# Mutating a helical minibinder against a Stenotrophomonas HEAT repeat protein

An arginine stands beside a patch of leucine, isoleucine and methionine on the target, a HEAT repeat domain-containing protein from Stenotrophomonas. Its long, charged side chain offers both a greasy stem and a polar tip. All structures here are predicted, and every binding verdict is computed from them rather than measured.

Target sequence, possibly one domain of the protein: MLHFLEPAEDGPWNEYICELIAMRAVCAFGPADWLRLRHMAPQMPLYWQLRCTEVLSICGLAEAEPLLLDQLDSRDDETRIQAACALQNMSVLVGSQHTQALRETLARTPVSRPSERADITLLLENALTAAS

Starting binder, 93 residues: SDAASLRALLLLMVYEAREIEDPDELREVLLDMVDEMFGKLEARAERKLERAGEAEARELRAEMRKSRRYKRQMERRVEEYIEELKAELAAAA

Co-folded model of the target and the binder:
Amino acid sequence: MLHFLEPAEDGPWNEYICELIAMRAVCAFGPADWLRLRHMAPQMPLYWQLRCTEVLSICGLAEAEPLLLDQLDSRDDETRIQAACALQNMSVLVGSQHTQALRETLARTPVSRPSERADITLLLENALTAAS
Amino acid sequence: SDAASLRALLLLMVYEAREIEDPDELREVLLDMVDEMFGKLEARAERKLERAGEAEARELRAEMRKSRRYKRQMERRVEEYIEELKAELAAAA
Repeated sequence: MLHFLEPAEDGPWNEYICELIAMRAVCAFGPADWLRLRHMAPQMPLYWQLRCTEVLSICGLAEAEPLLLDQLDSRDDETRIQAACALQNMSVLVGSQHTQALRETLARTPVSRPSERADITLLLENALTAAS
Repeated sequence: SDAASLRALLLLMVYEAREIEDPDELREVLLDMVDEMFGKLEARAERKLERAGEAEARELRAEMRKSRRYKRQMERRVEEYIEELKAELAAAA
């Protein structure tokens, strides 16, 4: 799995096939693998973090939730957007500590991408309602 | 490079299904894996289409067409693998 995420940013990455290879590997993870992935992900290049987040977005595995929550604070805007969309698709109720990151993510999401904006908005609204 | 990625995915699928000895059963399992994997990609795109604007929808539909082309390529590779396997088993008998 990790080797298919590692090609340099300008190396070969087929987002359809490579995502599926990585998905098969992640679906076989045990608890130690999830802990290792969560620990290493913040240390990886931003392109790697985006690829990882995109793979997790199609898996729908509850074990991915802590990593996806971490990615809401990514320095890469697209990673933040995709993490929020993945969390909303999983119906995760995020804690109030994430509301500022979601506000910032929404502000930076282009109006030309209303599907992602809707996901971020719902995730943020649910977090705010639960905090009240 | 597409060919290398498709081959890598096929080999991973075959490894995962390695306990299946009957080629006809293996074929069905591998094709089911193809359907499941590409179904997840399709579902992600379809969910976004529900609220997509015109430009976003155009891009999503183009992505879905490309994904379906890869799905057909994977199906062909599964069939080719199974035919090769059957020929090898027939030769060994």

Binder helices 1 and 2 cover the patch formed by target I17, L20, I21 and M23, next to that arginine, R24. Helix 2 continues toward the target's acidic E116 and D119, while helix 3 meets target Y16 and the stretch around S115. Each round mutates the parent sequence, the best binder so far, and is compared with it.

## Round 1: L9I

For this binder, L9I is predicted to hinder binding severely. In helix 1, L9 nestles against target I17, L20 and I21, whereas the isoleucine variant cannot be placed reliably on the target. Branching closer to the backbone may spoil the fit despite equal hydrophobicity.

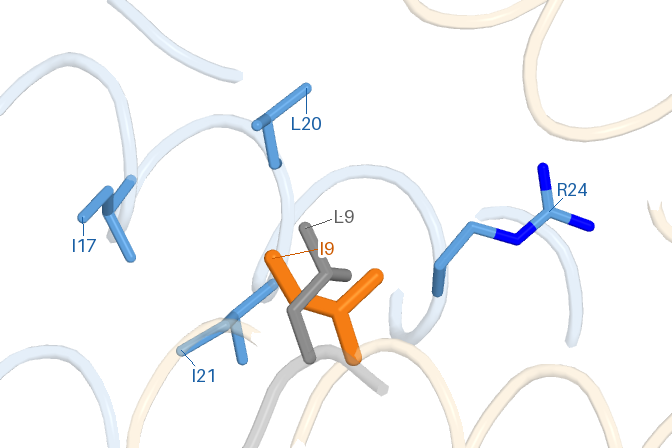
L9I near target I17, L20, I21 and R24, with the old side chain gray, the new one orange and target residues blue. These views use one predicted model apiece and draw its polar contacts as dashes; a bond that most other predictions lack is treated as absent in the text.

## Round 2: R47E

The binder is changed by R47E, and a large predicted impairment follows. R47, in helix 2, hydrogen-bonds to target N89 and forms a salt bridge with D119. The mutant has no trustworthy docked structure, plausibly because glutamate brings negative charge up to that aspartate.

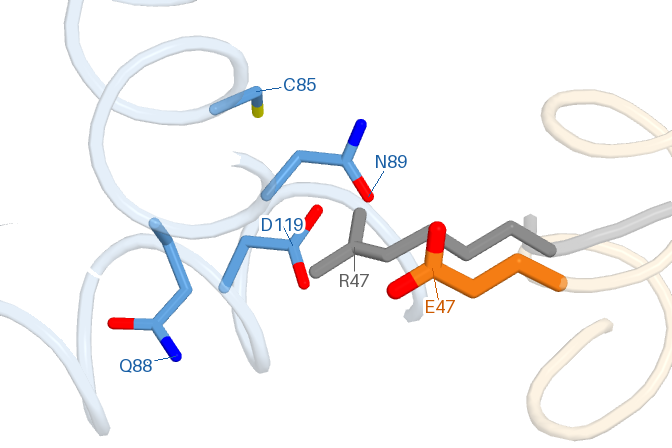
R47E near target C85, Q88, N89 and D119.

## Round 3: R44K

With R44K, the binder is expected to bind far more weakly than the parent sequence. From helix 2, R44 makes a salt bridge with target E19, hydrogen-bonds to S57 and the E54 backbone, and leans on I58. Lysine keeps only the S57 bond, and binder L9 and F38 lose target I17. This parent seems to depend on arginine's ability to reach several partners at once.

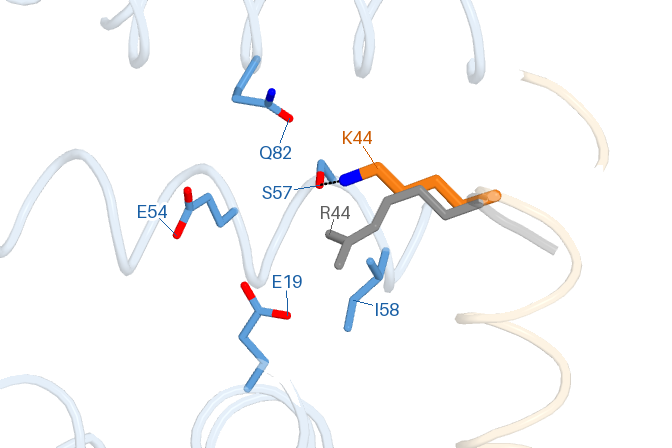
R44K near target E19, E54, S57, I58 and Q82.

## Round 4: G53I

The computed verdict on G53I is strongly destabilizing for binding. G53 sits in the loop between helices 2 and 3 and only grazes target P114. Isoleucine leaves the binding mode uncertain. That faint contact explains little, but the turn may need glycine's backbone freedom.

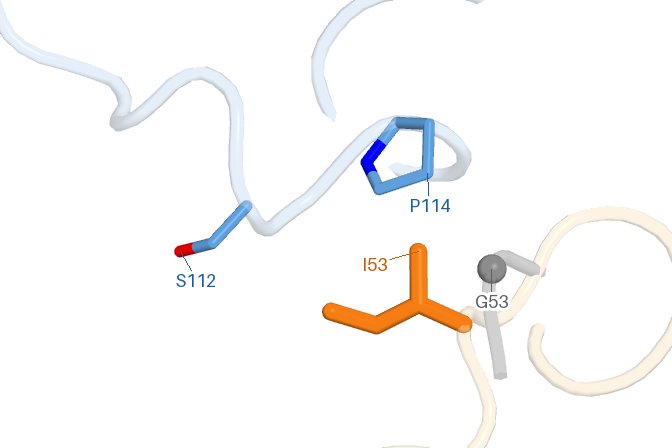
G53I near target S112 and P114.

## Round 5: L9A

Here L9A is examined, and modelled binding is greatly diminished. Of leucine's partners, target I17, L20 and I21, alanine only brushes I21. New contacts elsewhere do not compensate. Together with L9I, this suggests that the patch needs both leucine's reach and its shape.

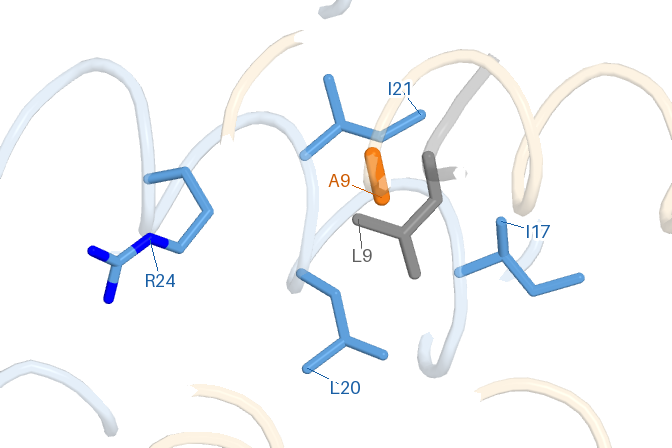
L9A near target I17, L20, I21 and R24.

## Round 6: R51A and E63M

The short version for R51A with E63M: likely much worse binding. Near the end of helix 2, position 51 trades target A118 for P114 and retains S115. In helix 3, methionine removes a like-charge approach to target E15 and touches Y16. However, binder L9 and F38 lose target I17, and binder K40 loses target M23. Neither mutation can be blamed individually.

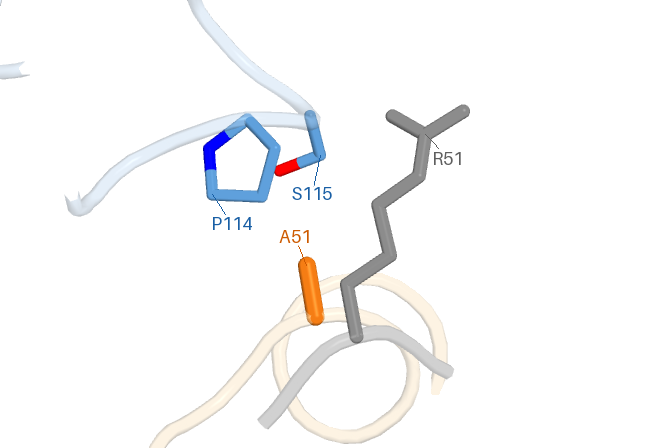
R51A near target P114 and S115, with the old binder laid onto the new pose.

## Round 7: R51N

R51N is predicted to hinder binding. Asparagine touches target S115 and A118 just as arginine does, so the contacts do not explain the drop. Losing positive charge near target E116 and D119 is a possible cause.

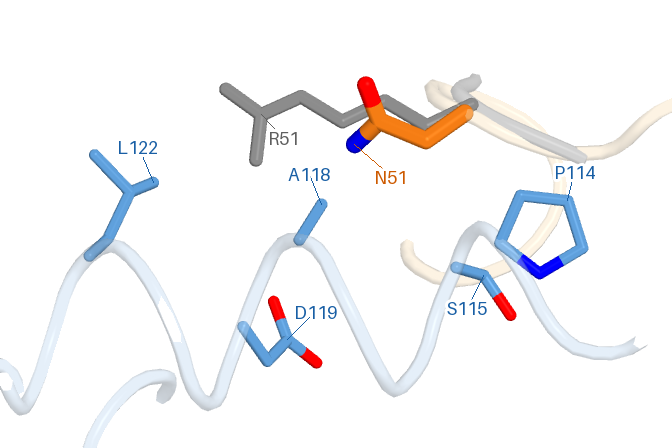
R51N near target P114, S115, A118, D119 and L122.

## Round 8: E16D and E56D

The binder takes E16D and E56D together, and predicted binding is impaired. In helix 1, binder D16 keeps the salt bridge to target R24 but loses glutamate's packing against it. In helix 3, D56 gives up hydrogen bonds to the side chain and backbone of target S115 and merely skims S112, R113 and P114. Shorter reach probably matters, at one position or both.

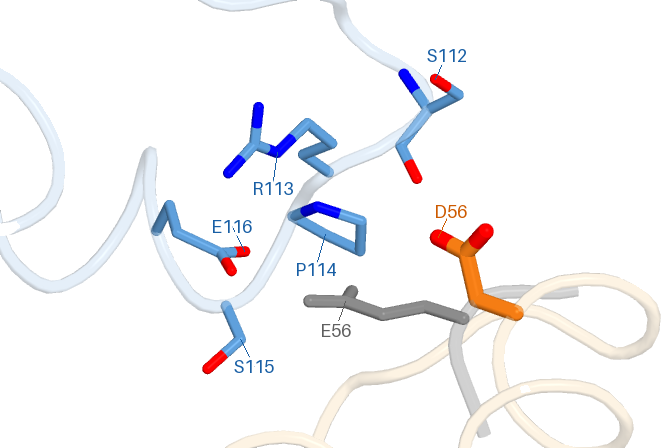
E56D near target S112, R113, P114, S115 and E116.

## Round 9: M37S and R51K

With M37S and R51K, the binder is expected to bind more strongly than the parent sequence. In helix 2, M37 lies against target L20, M23 and R24. Serine keeps L20 and hydrogen-bonds to R24, which also gains binder M13 and M33 as neighbors while losing L12. K51 retains target S115 and swaps A118 for a salt bridge with D119. Either new polar contact could contribute, and both mutations enter the parent sequence.

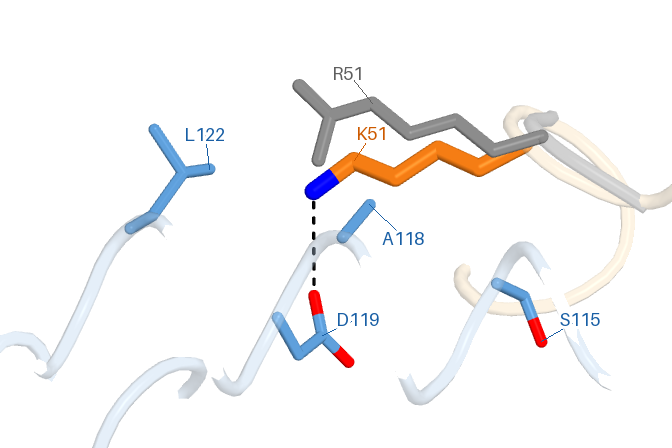
R51K near target S115, A118, D119 and L122.

## Round 10: R44Y

The computed verdict on R44Y is strongly destabilizing for binding. Tyrosine rests against target S57 and I58 but makes neither the E19 salt bridge nor the hydrogen bonds. An uncharged ring appears to be a poor substitute in this polar pocket.

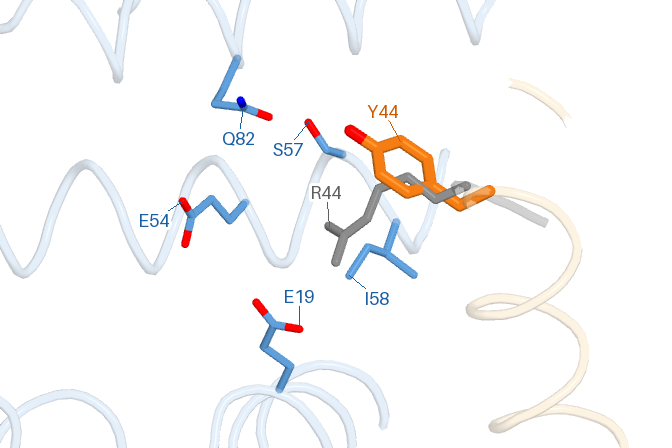
R44Y near target E19, E54, S57, I58 and Q82.

## Round 11: F38Y

Here F38Y is examined, and modelled binding is enhanced. In helix 2, F38 contacts target I17 and L20. Tyrosine keeps L20, gives up I17 and hydrogen-bonds to the backbone of target Y16. The added hydroxyl probably anchors the ring at the polar edge of the patch. F38Y joins the parent sequence.

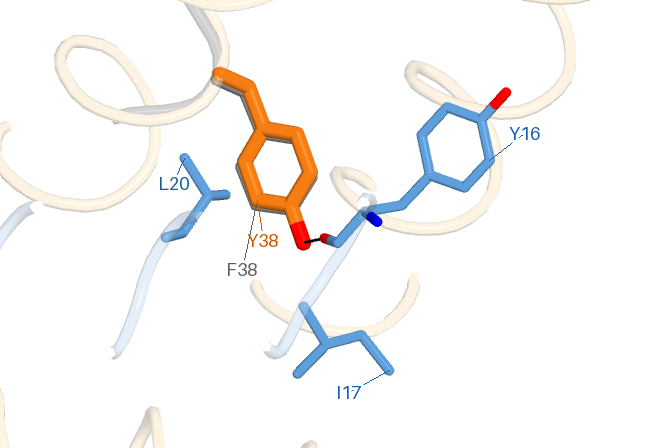
F38Y near target Y16, I17 and L20.

## Round 12: E56M and K66F

The short version for E56M with K66F: likely worse binding. M56 stays against target R113 and P114 and removes a like-charge approach to E116, but forfeits both hydrogen bonds to S115. In helix 3, F66 touches target Y16 as lysine does. The lost bonds echo round 8, although neither round isolates position 56.

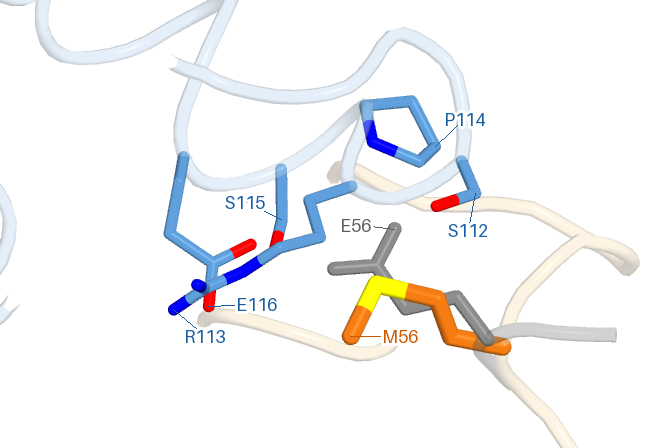
E56M near target S112, R113, P114, S115 and E116.

## Round 13: L12Q and E63D

For this binder, L12Q with E63D is predicted to be about binding-neutral. In helix 1, glutamine loses leucine's contacts with target I21 and R24, while binder E16 settles against R24. Either acid at position 63 hardly reaches target Y16. Both positions look tolerant, and the parent sequence stays.

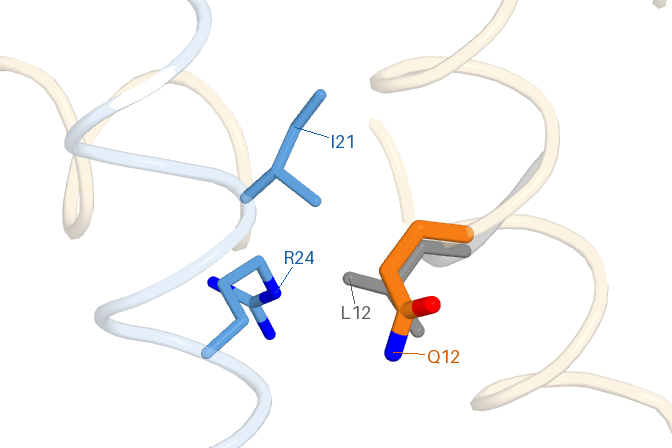
L12Q near target I21 and R24.

## Round 14: S37L

The binder is changed by S37L, with essentially no net effect predicted. Leucine keeps target L20 and replaces the hydrogen bond to R24 with packing, while binder M13 and M33 lose R24. The two arrangements seem to balance, and S37 is retained.

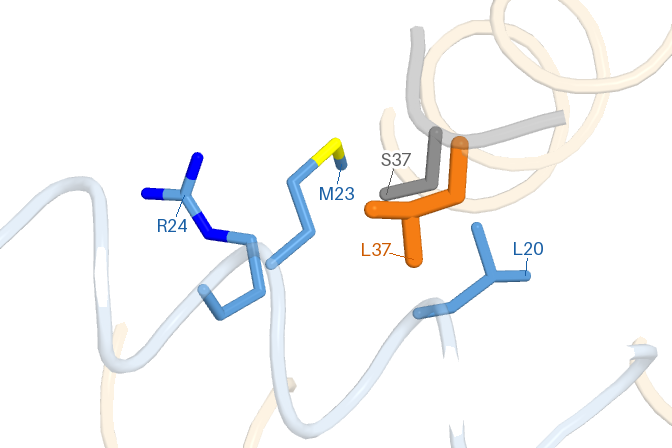
S37L near target L20, M23 and R24.

## Round 15: R44K

With R44K on the current parent sequence, the binder is expected to bind about as strongly as that parent. Lysine again loses target E19 and the E54 backbone, but now holds I58 as well as S57. The contrast with round 3 suggests that the mutations adopted since then cushion the loss. R44 stays.

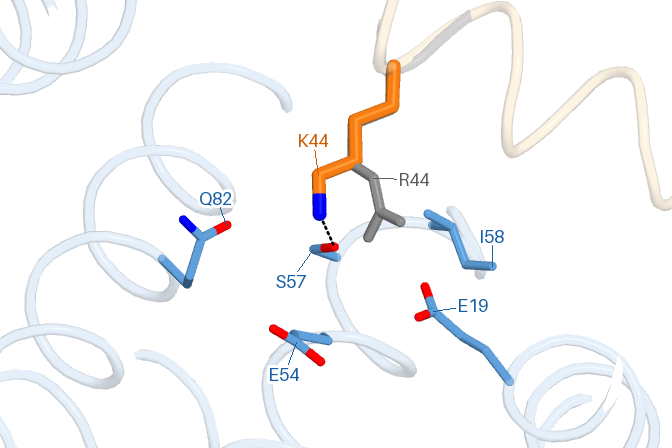
R44K near target E19, E54, S57, I58 and Q82.

## Round 16: S37I

The computed verdict on S37I is destabilizing for binding. Isoleucine contacts target L20 and M23 but not R24, which also loses binder M13 and M33. Methionine, serine and leucine all engage R24 from this position, so that contact may be what counts.

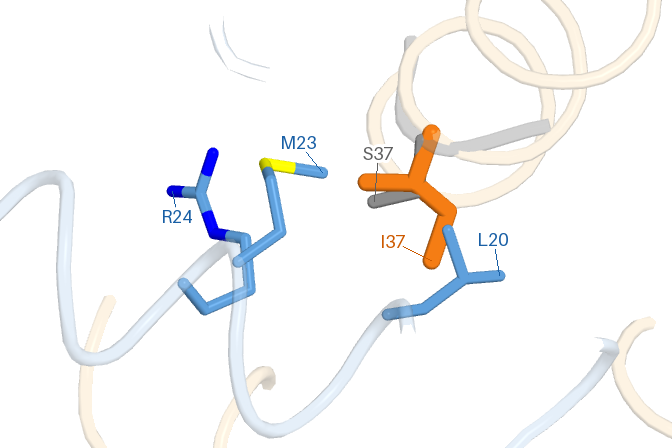
S37I near target L20, M23 and R24.

## Round 17: R47H

Here R47H is examined, and modelled binding is largely unaffected. Histidine preserves the hydrogen bond to target N89 and adds one to D119, while binder K51 loses its salt bridge to D119. Given R47E, the position may need a hydrogen-bond donor without negative charge. The mutation is not kept.

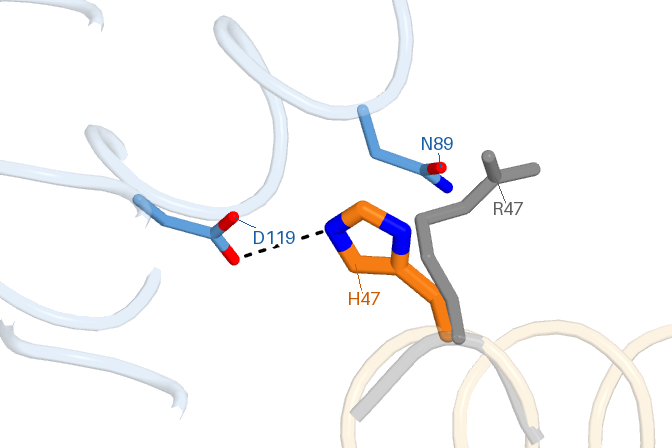
R47H near target N89 and D119.

## Round 18: A52E

The short version for A52E: likely much worse binding. In the loop after helix 2, A52 lightly brushes target P114 and S115. Glutamate comes close to target E116, and binder K48 loses its salt bridge to that residue. Repulsion is the likely cause, and binder L41 also slips off target I58.

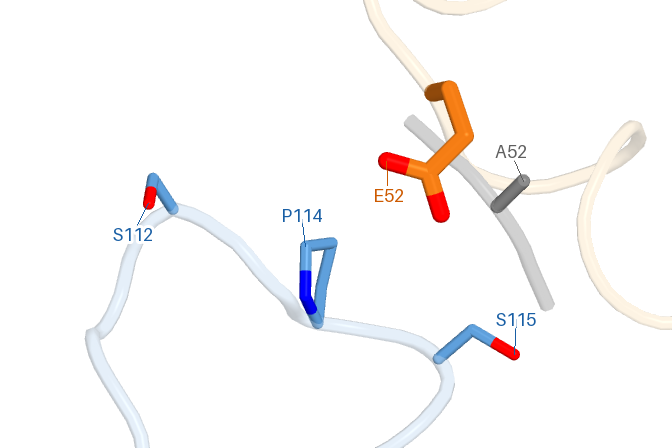
A52E near target S112, P114 and S115.

## What this target wants from a binder

The best design carries M37S, F38Y and R51K. It is predicted to bind far better than the starting binder, with a confidently modelled interface.

Final sequence: SDAASLRALLLLMVYEAREIEDPDELREVLLDMVDESYGKLEARAERKLEKAGEAEARELRAEMRKSRRYKRQMERRVEEYIEELKAELAAAA

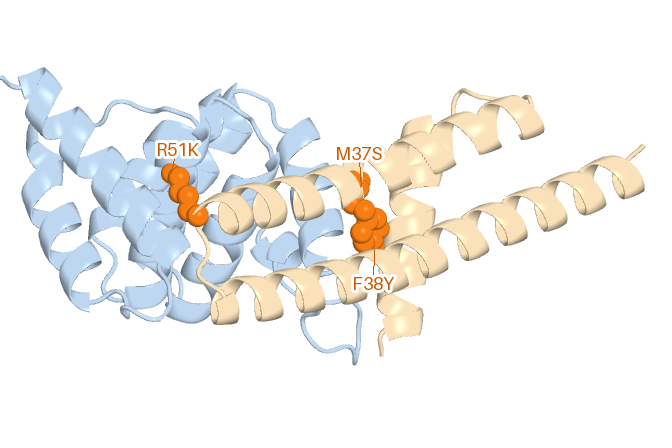
The final complex, with the target pale blue, the binder pale orange and side chains that differ from the start as orange spheres.

At the hydrophobic patch, the predictions favor leucine at binder position 9, against target I17, L20 and I21, and disfavor both a smaller and a beta-branched replacement. They favor tyrosine at 38, which combines packing with a bond to the target Y16 backbone. At 37, serine or leucine can engage target R24, while isoleucine fares worse.

Along the rest of helix 2, they favor long, positive side chains facing the target's acids. Arginine is the safest choice at 44, where lysine is tolerated only in the improved background and tyrosine fares badly. Position 47 accepts arginine or histidine. Lysine at 51 reaches target D119, although its benefit is not separated from that of M37S. Glutamate at 56 appears worth keeping for its bonds to target S115, on evidence from paired mutations only.

The predictions argue against acidic residues at binder positions 47 and 52, near target D119 and E116, and against replacing the loop glycine at 53 with bulky isoleucine.